User: What chemical problem does this site on bacterial 2,3-bisphosphoglycerate-dependent phosphoglycerate mutase pose for an 85-residue minibinder?

Target: MTTEATPIVLVRHAQSEWNLAQRFTGWADPGLTEAGRAEARAAGERLAGQGYRFDAATCSLLQRTHETLGELLIAMGHDPLPVQAEWRINERHYGALEGLSKPETMSRYGADQFLRWRRGYLDKPPLLSDDDPRHPRNRAEYTTIGESAWTPGESLADTESRIARWWHEVALPAARSGRRMLVVSHGNTLRALIKYLDRLSPVQVEALEVPTGKPLAYEVRADGSLLGGHRYL

Starting binder: DDDRRSRDRERRFRIVFRDGRDDDDDDYEVIIKERFDDDDDDGRRRPRFVILYIINADDGNDIIFFPFRSLDEAKRFLARLFRQR

Here is the predicted structure of the unmutated complex.
Amino acid sequence: MTTEATPIVLVRHAQSEWNLAQRFTGWADPGLTEAGRAEARAAGERLAGQGYRFDAATCSLLQRTHETLGELLIAMGHDPLPVQAEWRINERHYGALEGLSKPETMSRYGADQFLRWRRGYLDKPPLLSDDDPRHPRNRAEYTTIGESAWTPGESLADTESRIARWWHEVALPAARSGRRMLVVSHGNTLRALIKYLDRLSPVQVEALEVPTGKPLAYEVRADGSLLGGHRYL
Amino acid sequence: DDDRRSRDRERRFRIVFRDGRDDDDDDYEVIIKERFDDDDDDGRRRPRFVILYIINADDGNDIIFFPFRSLDEAKRFLARLFRQR
Repeated sequence: MTTEATPIVLVRHAQSEWNLAQRFTGWADPGLTEAGRAEARAAGERLAGQGYRFDAATCSLLQRTHETLGELLIAMGHDPLPVQAEWRINERHYGALEGLSKPETMSRYGADQFLRWRRGYLDKPPLLSDDDPRHPRNRAEYTTIGESAWTPGESLADTESRIARWWHEVALPAARSGRRMLVVSHGNTLRALIKYLDRLSPVQVEALEVPTGKPLAYEVRADGSLLGGHRYL
Repeated sequence: DDDRRSRDRERRFRIVFRDGRDDDDDDYEVIIKERFDDDDDDGRRRPRFVILYIINADDGNDIIFFPFRSLDEAKRFLARLFRQR
């Protein structure tokens, strides 16, 4: 018989305006659609129906995760809980692709280049110049964090590096101490985390899909080991 | 679309927490953001929920927030959190 395990529940934010518009979003900060808010409420109802309760939560700095969490917790009837905003679980930074239409980008640069930018593990997007207003070094919320956040664009491997650090520094210790954590993050960032935790190859992560608004969990034993891979709830 | 701007109402203020020692001051920026459904135009709008952000003025990486069902609930929580002691 195994010792008890503590869940870490992960949710990709619900549909945003730029998901609907098929734009590369990254660290741009659109909010949720009305359909997205309904998705978040449904996720909350599903979690409550399965008896989930949380002691803490973490969101990225991006408002679509805050909105998703708010709708979710209200739909659960959950008591107020502290939520940490954490840049290391922000979406993958799409560099110069940020804001561009995906169909137009594929037409302009061709399918092979488009797929490498979207799905390649080591491929970086075209990088932002230092003076681009989209560059985090030129945005107040990231200036105070410092150079660690000043990426001009990220591969999925770059994203994996920062969320893995957050996992080991924050999520894992909290779960080992018995704190039940809810995490609301982003599609590529959660793909990177799942790759890291489930030991997926680059080819496997290219095929991985993380739906909006569908909670998943890892179970963490007291010794820090995981009880299996991710499981959708 | 102008309706999307009406879905949020935001108030900002700064709280300095003092415990009686000058070298132990804490500064916070506090934001109360009210989220509304945008379909109600009768002037009696109540938010769907409220987010209370508490931001350490000295560390922009130290941001905690709390979702609440109502503005009154958020205000009561804030009063308890920063009550003089």

Advisor: The target sets a strand, with backbone groups available for hydrogen bonding, beside helices that mix nonpolar patches with both kinds of charge. A binder must cover the greasy parts while accommodating the polar ones. All structures and binding effects here are computed estimates, untested by experiment.

User: Taking the starting binder as the parent sequence, what does p.Phe49Ile do?

Advisor: Predicted binding is essentially unchanged, so the parent sequence stays. In the binder's third strand, Phe49 lies against target Gly70, Glu71 and Ile74. Isoleucine keeps Gly70 and Ile74, suggesting that a smaller hydrophobic group suffices.

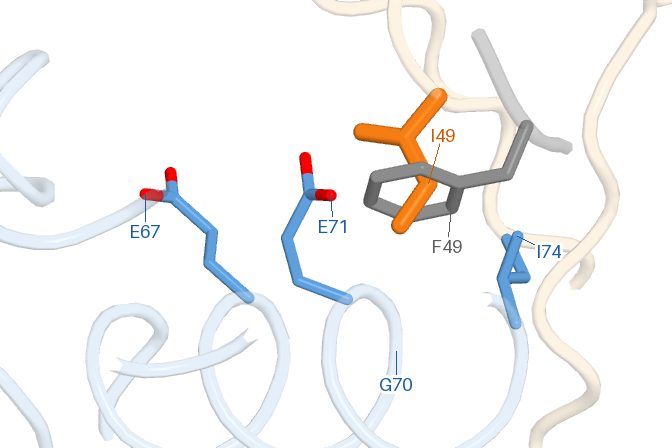
The p.Phe49Ile change near target Gly70, Glu71 and Ile74, with the old side chain gray, the new one orange and target residues blue. The close-ups each come from a single predicted structure, whose polar contacts are dashed; the discussion ignores those that don't recur across predictions.

User: And p.Arg69Trp?

Advisor: Predicted binding is reduced, and the change is dropped. The loop arginine touches target Ile74 and hydrogen-bonds to its backbone. With tryptophan, the binder has no reliable placement, so the cause is uncertain.

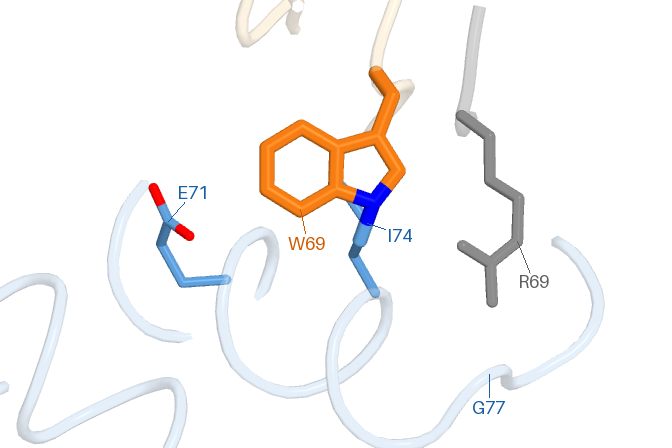
The p.Arg69Trp change near target Glu71, Ile74 and Gly77.

User: What about p.Asp2Gly, p.Ile51Met and p.Phe66Tyr together?

Advisor: They improve predicted binding and enter the parent sequence. Binder Phe66, in the fourth strand, meets target Leu81 and Pro82. Tyrosine instead hydrogen-bonds to target His66, contacts Leu69, Gly70 and Val83, and pairs backbones with Leu81. Binder Met51 only grazes the histidine that isoleucine covered, and position 2 stays off the interface. The tyrosine may help, but its effect isn't isolated.

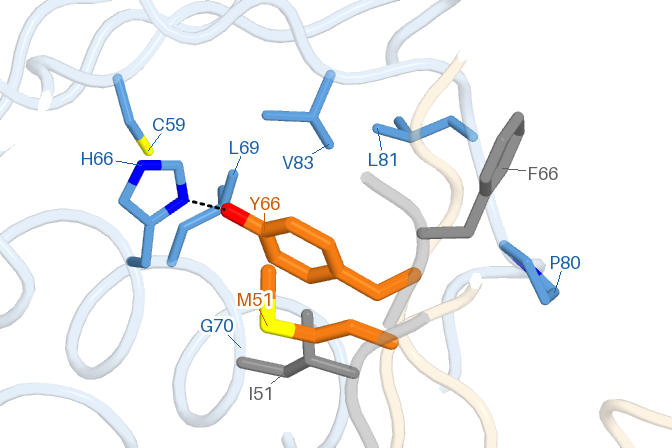
The p.Phe66Tyr and p.Ile51Met changes near target His66, Leu69, Leu81 and Val83.

User: How does p.Arg48Val fare?

Advisor: It reduces predicted binding and is not kept. Arg48, in the binder's third strand, forms a salt bridge with target Glu71, despite the nearby positive Arg37 and Arg41. Valine makes no lasting contact and the binder shifts, suggesting that the bridge helps position it.

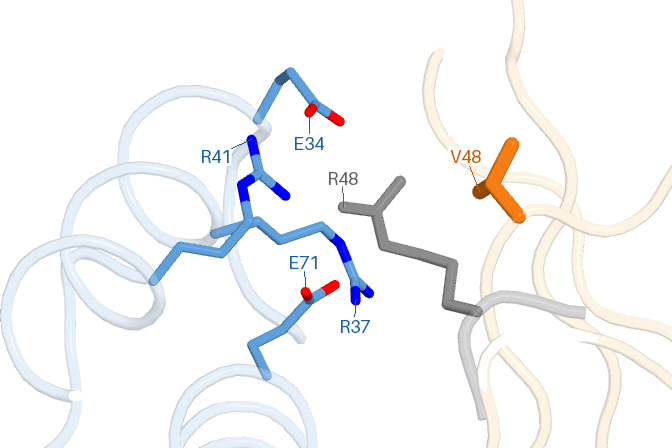
The p.Arg48Val change near target Arg37, Arg41 and Glu71.

User: Suppose the design has p.Ile64Met, p.Phe68Met and p.Glu73Arg.

Advisor: Predicted binding is greatly reduced, so all are discarded. Binder position 64 trades backbone pairing with target Val83 for contact with Pro82. Met68 still meets target Pro80, as phenylalanine did, while helical position 73 loses its faint touch there. The binder shifts, perhaps reflecting disturbed strand pairing.

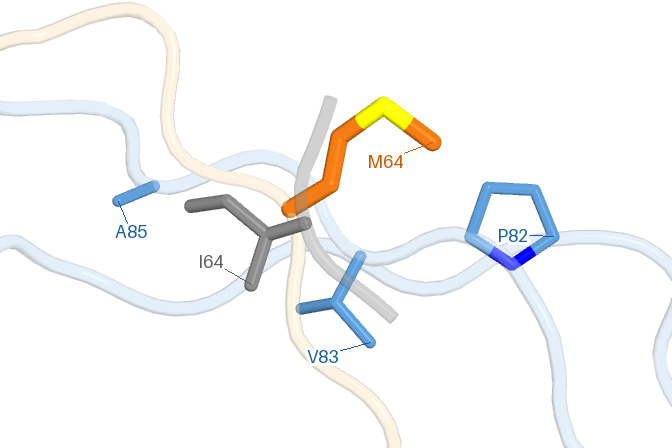
The p.Ile64Met change near target Pro82, Val83 and Ala85.

User: What happens with p.Pro67Ala?

Advisor: Predicted binding is improved, and alanine joins the parent sequence. Proline rests against target Leu73 and Ile74, whereas alanine just brushes Gly70 and Pro80. Elsewhere, binder Asp37 gains a salt bridge to target Arg41. Proline restricts the backbone and lacks an amide hydrogen, so removing it may let the fourth strand settle better.

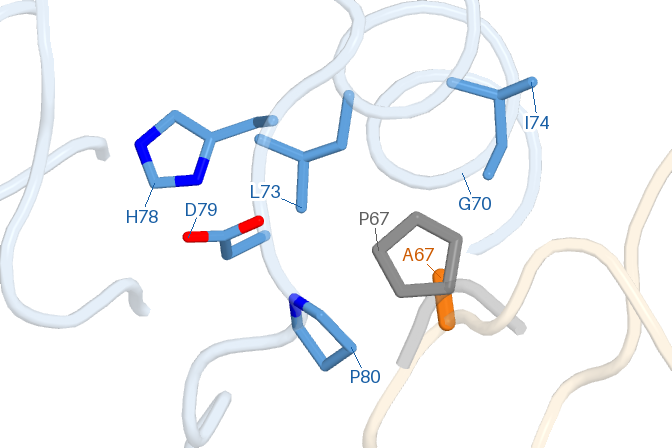
The p.Pro67Ala change near target Gly70, Leu73, Ile74 and Pro80.

User: And p.Asp37Tyr with p.Ile63His and p.Arg69Val?

Advisor: This design has sharply reduced predicted binding and is set aside. In the parent sequence, Asp37 bridges to target Arg41, Ile63 pairs backbones with target Ala85, and Arg69 contacts target Ile74. The altered binder cannot be placed with confidence, leaving the responsible change unknown.

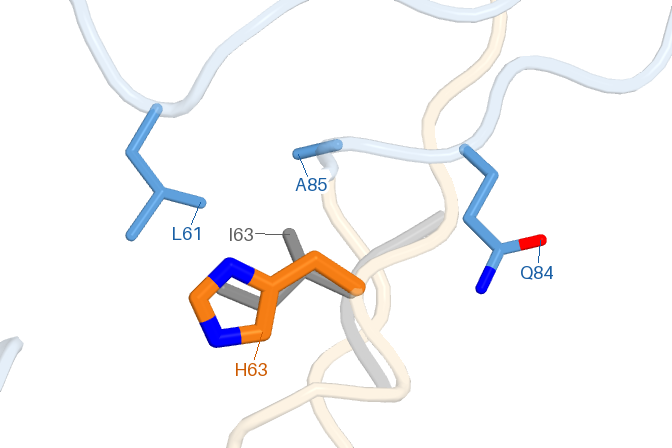
The p.Ile63His change near target Leu61, Gln84 and Ala85.

User: What of p.Asp39Tyr, p.Arg48Ala and p.Phe65Tyr?

Advisor: Predicted binding is heavily reduced, and the parent sequence stands. No dependable arrangement emerges. Binder Asp39 has no steady contact to lose, but alanine cannot replace Arg48's salt bridge. Binder Phe65 nestles among target Cys59, His66, Leu69 and Val83, where an added hydroxyl might fit poorly.

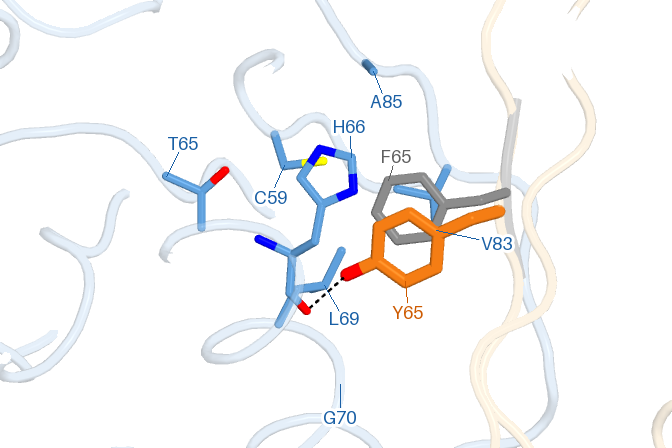
The p.Phe65Tyr change near target Cys59, His66, Leu69 and Val83.

User: How about p.Asp8Ile, p.Arg35Tyr and p.Ile64Thr?

Advisor: Together they give improved predicted binding and are carried forward. Binder Ile8 lightly touches target Gln63 and Glu67, where aspartate made no steady contact. Binder Tyr35 still leans on Glu67, giving up arginine's salt bridge but also its repulsion from target Arg37. Binder Thr64 keeps isoleucine's contact with target Pro82 and hydrogen-bonds to Gln84, although neighboring binder residues lose bonds to that glutamine. Threonine suits a partly polar strand, but the credit cannot be divided.

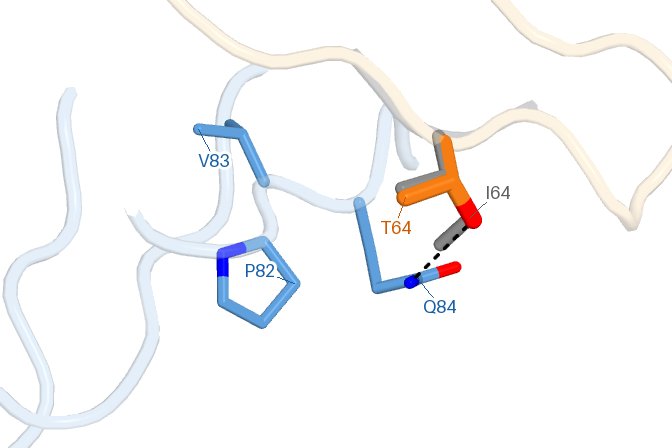
The p.Ile64Thr change near target Pro82, Val83 and Gln84.

User: What follows from p.Asp23Gly, p.Tyr53Leu and p.Phe68Ala?

Advisor: Predicted binding is much reduced, and none is retained. Binder Tyr53 touches and hydrogen-bonds to target His66, and leucine does neither. Binder Ala68 gives up phenylalanine's contact with target Pro80, only skimming Ile74, while position 23 stays clear of the target. Backbone pairing with target Ala85 also disappears. Either lost ring could matter.

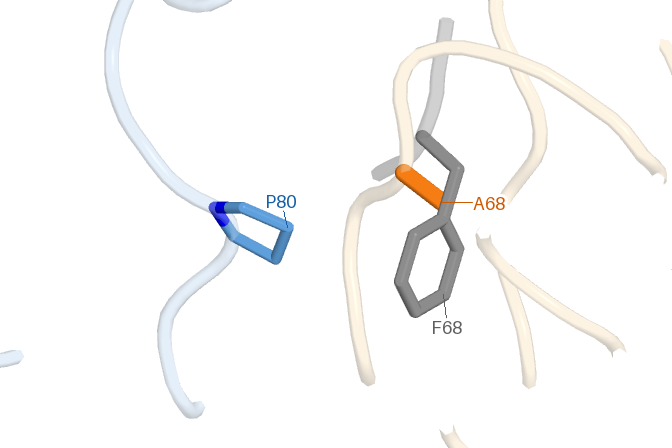
The p.Phe68Ala change near target Pro80.

User: And p.Arg4Lys, p.Asp37Glu and p.Tyr53Leu?

Advisor: These greatly reduce predicted binding and are dropped. Binder position 4 has no steady contact either way, and Glu37 preserves the bridge to target Arg41. Leu53 again loses target His66, and binder Thr64 loses its contacts too. With the other changes so conservative, suspicion falls on removing the tyrosine.

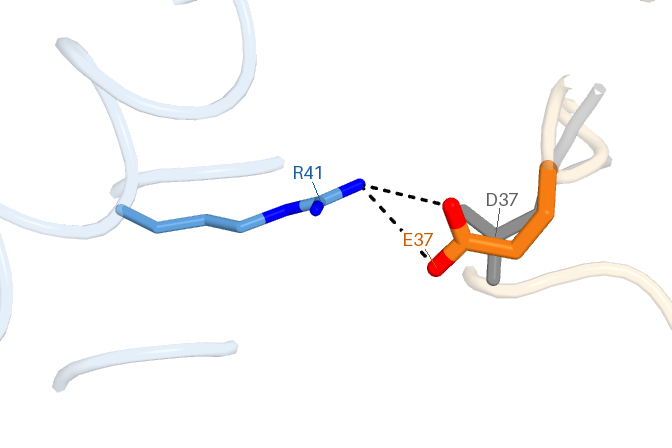
The p.Asp37Glu change near target Arg41.

User: What does p.Phe65Ile do alone?

Advisor: It leaves predicted binding about unchanged and is not adopted. Isoleucine loses phenylalanine's contact with target Cys59 but keeps His66 and Val83, including the backbone pairing with Val83. An aromatic ring seems optional here.

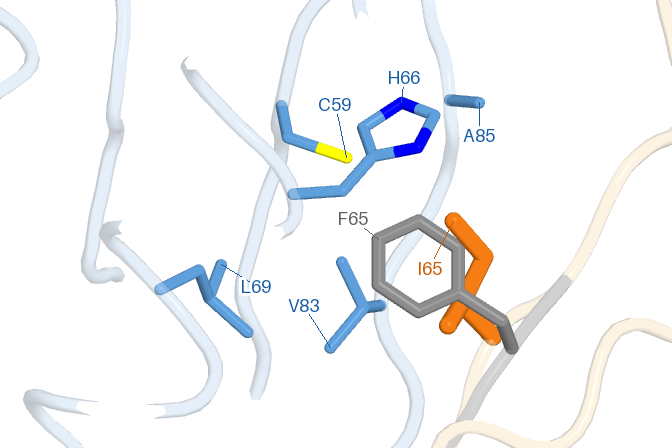
The p.Phe65Ile change near target Cys59, His66 and Val83.

User: What about p.Asp38Glu, p.Phe49Met and p.Ile63Arg?

Advisor: Predicted binding is effectively unchanged, so the parent sequence remains. Binder Met49 covers the same patch as phenylalanine. Binder Arg63 keeps the pairing with target Ala85 and adds hydrogen bonds involving Gln84 and the Glu141 backbone. However, the binder's acidic loop loses its bridges from position 38 to target Arg37 and from Asp37 to target Arg41. Gains and losses may cancel.

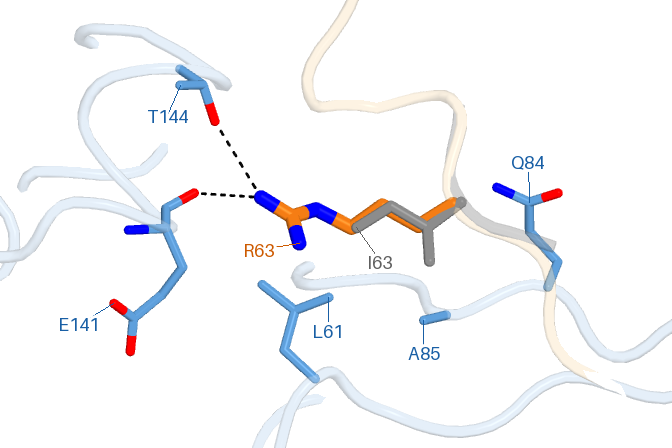
The p.Ile63Arg change near target Gln84, Ala85 and Glu141.

User: And p.Val50Thr?

Advisor: Predicted binding stays about the same, and valine remains. Neither side chain at this third-strand position steadily engages the target. Binder Arg69 regains contact with target Ile74, without evident benefit.

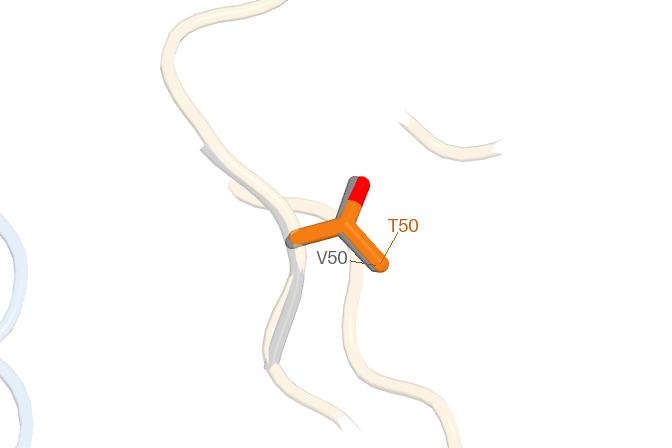
The p.Val50Thr change, with no target residue close enough to be drawn.

User: How do p.Arg48His, p.Asn61Ser and p.Tyr66Leu fare?

Advisor: Strongly reduced predicted binding rules them out. Binder His48 offers target Glu71 a hydrogen bond in place of a salt bridge. Ser61, in a binder loop, scarcely reaches the target Ile145 that asparagine rests against. Binder Tyr66 lies along target Leu81 and Pro82 in the current parent sequence, and leucine meets Pro80 and Leu81 instead. Several weakened contacts may add up.

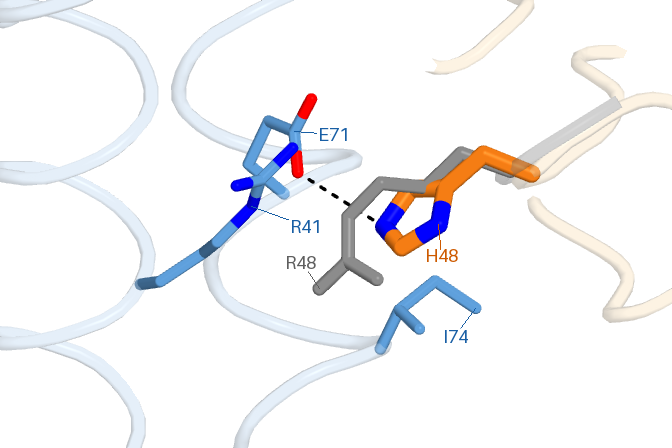
The p.Arg48His change near target Arg41, Glu71 and Ile74.

User: And p.Phe49Ile with p.Tyr53Leu and p.Asn61Gly?

Advisor: Predicted binding is greatly reduced, so the parent sequence holds. No trustworthy placement shows what becomes of the original contacts with target Ile74, His66 and Ile145, respectively. Since p.Phe49Ile was tolerated earlier, the other changes are likelier causes.

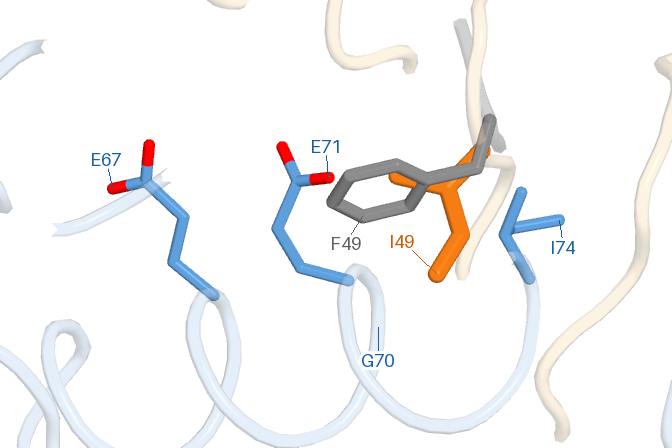
The p.Phe49Ile change near target Gly70, Glu71 and Ile74.

User: Which design is best overall?

Advisor: It is the one combining p.Asp2Gly, p.Asp8Ile, p.Arg35Tyr, p.Ile51Met, p.Ile64Thr, p.Phe66Tyr and p.Pro67Ala. Its predicted binding is greatly improved over the start, and its interface is modeled with confidence.

Final binder: DGDRRSRIRERRFRIVFRDGRDDDDDDYEVIIKEYFDDDDDDGRRRPRFVMLYIINADDGNDITFYAFRSLDEAKRFLARLFRQR

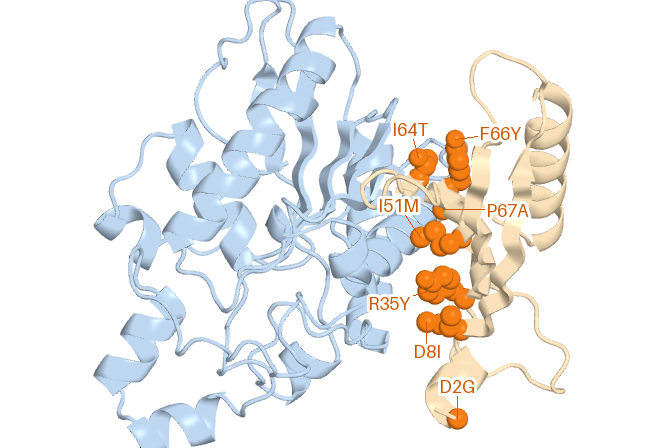
The whole final complex, with the target pale blue, the binder pale orange and side chains that differ from the start as orange spheres.

User: What does this target want from a binder?

Advisor: The predictions favor a strand whose backbone at binder positions 63 and 65 pairs with target Ala85 and Val83. Position 65 accepts phenylalanine or isoleucine, and alanine is preferred to proline at 67. Binder Thr64, Tyr66 and Phe68 cover the target stretch from Pro80 to Gln84, though their separate contributions are unresolved.

Against the target helix, they favor a hydrophobic side chain at binder position 49 near Ile74, arginine at 48 for Glu71, and probably tyrosine at 53 for His66. At the edges, binder Asp37 and Asp38 complement target Arg41 and Arg37, and binder Asn61 meets target Ile145.

In the binder, the predictions argue against valine at 48 and tryptophan at 69. Every design that replaces Arg48 or Tyr53 has reduced predicted binding, although the tyrosine is never changed alone.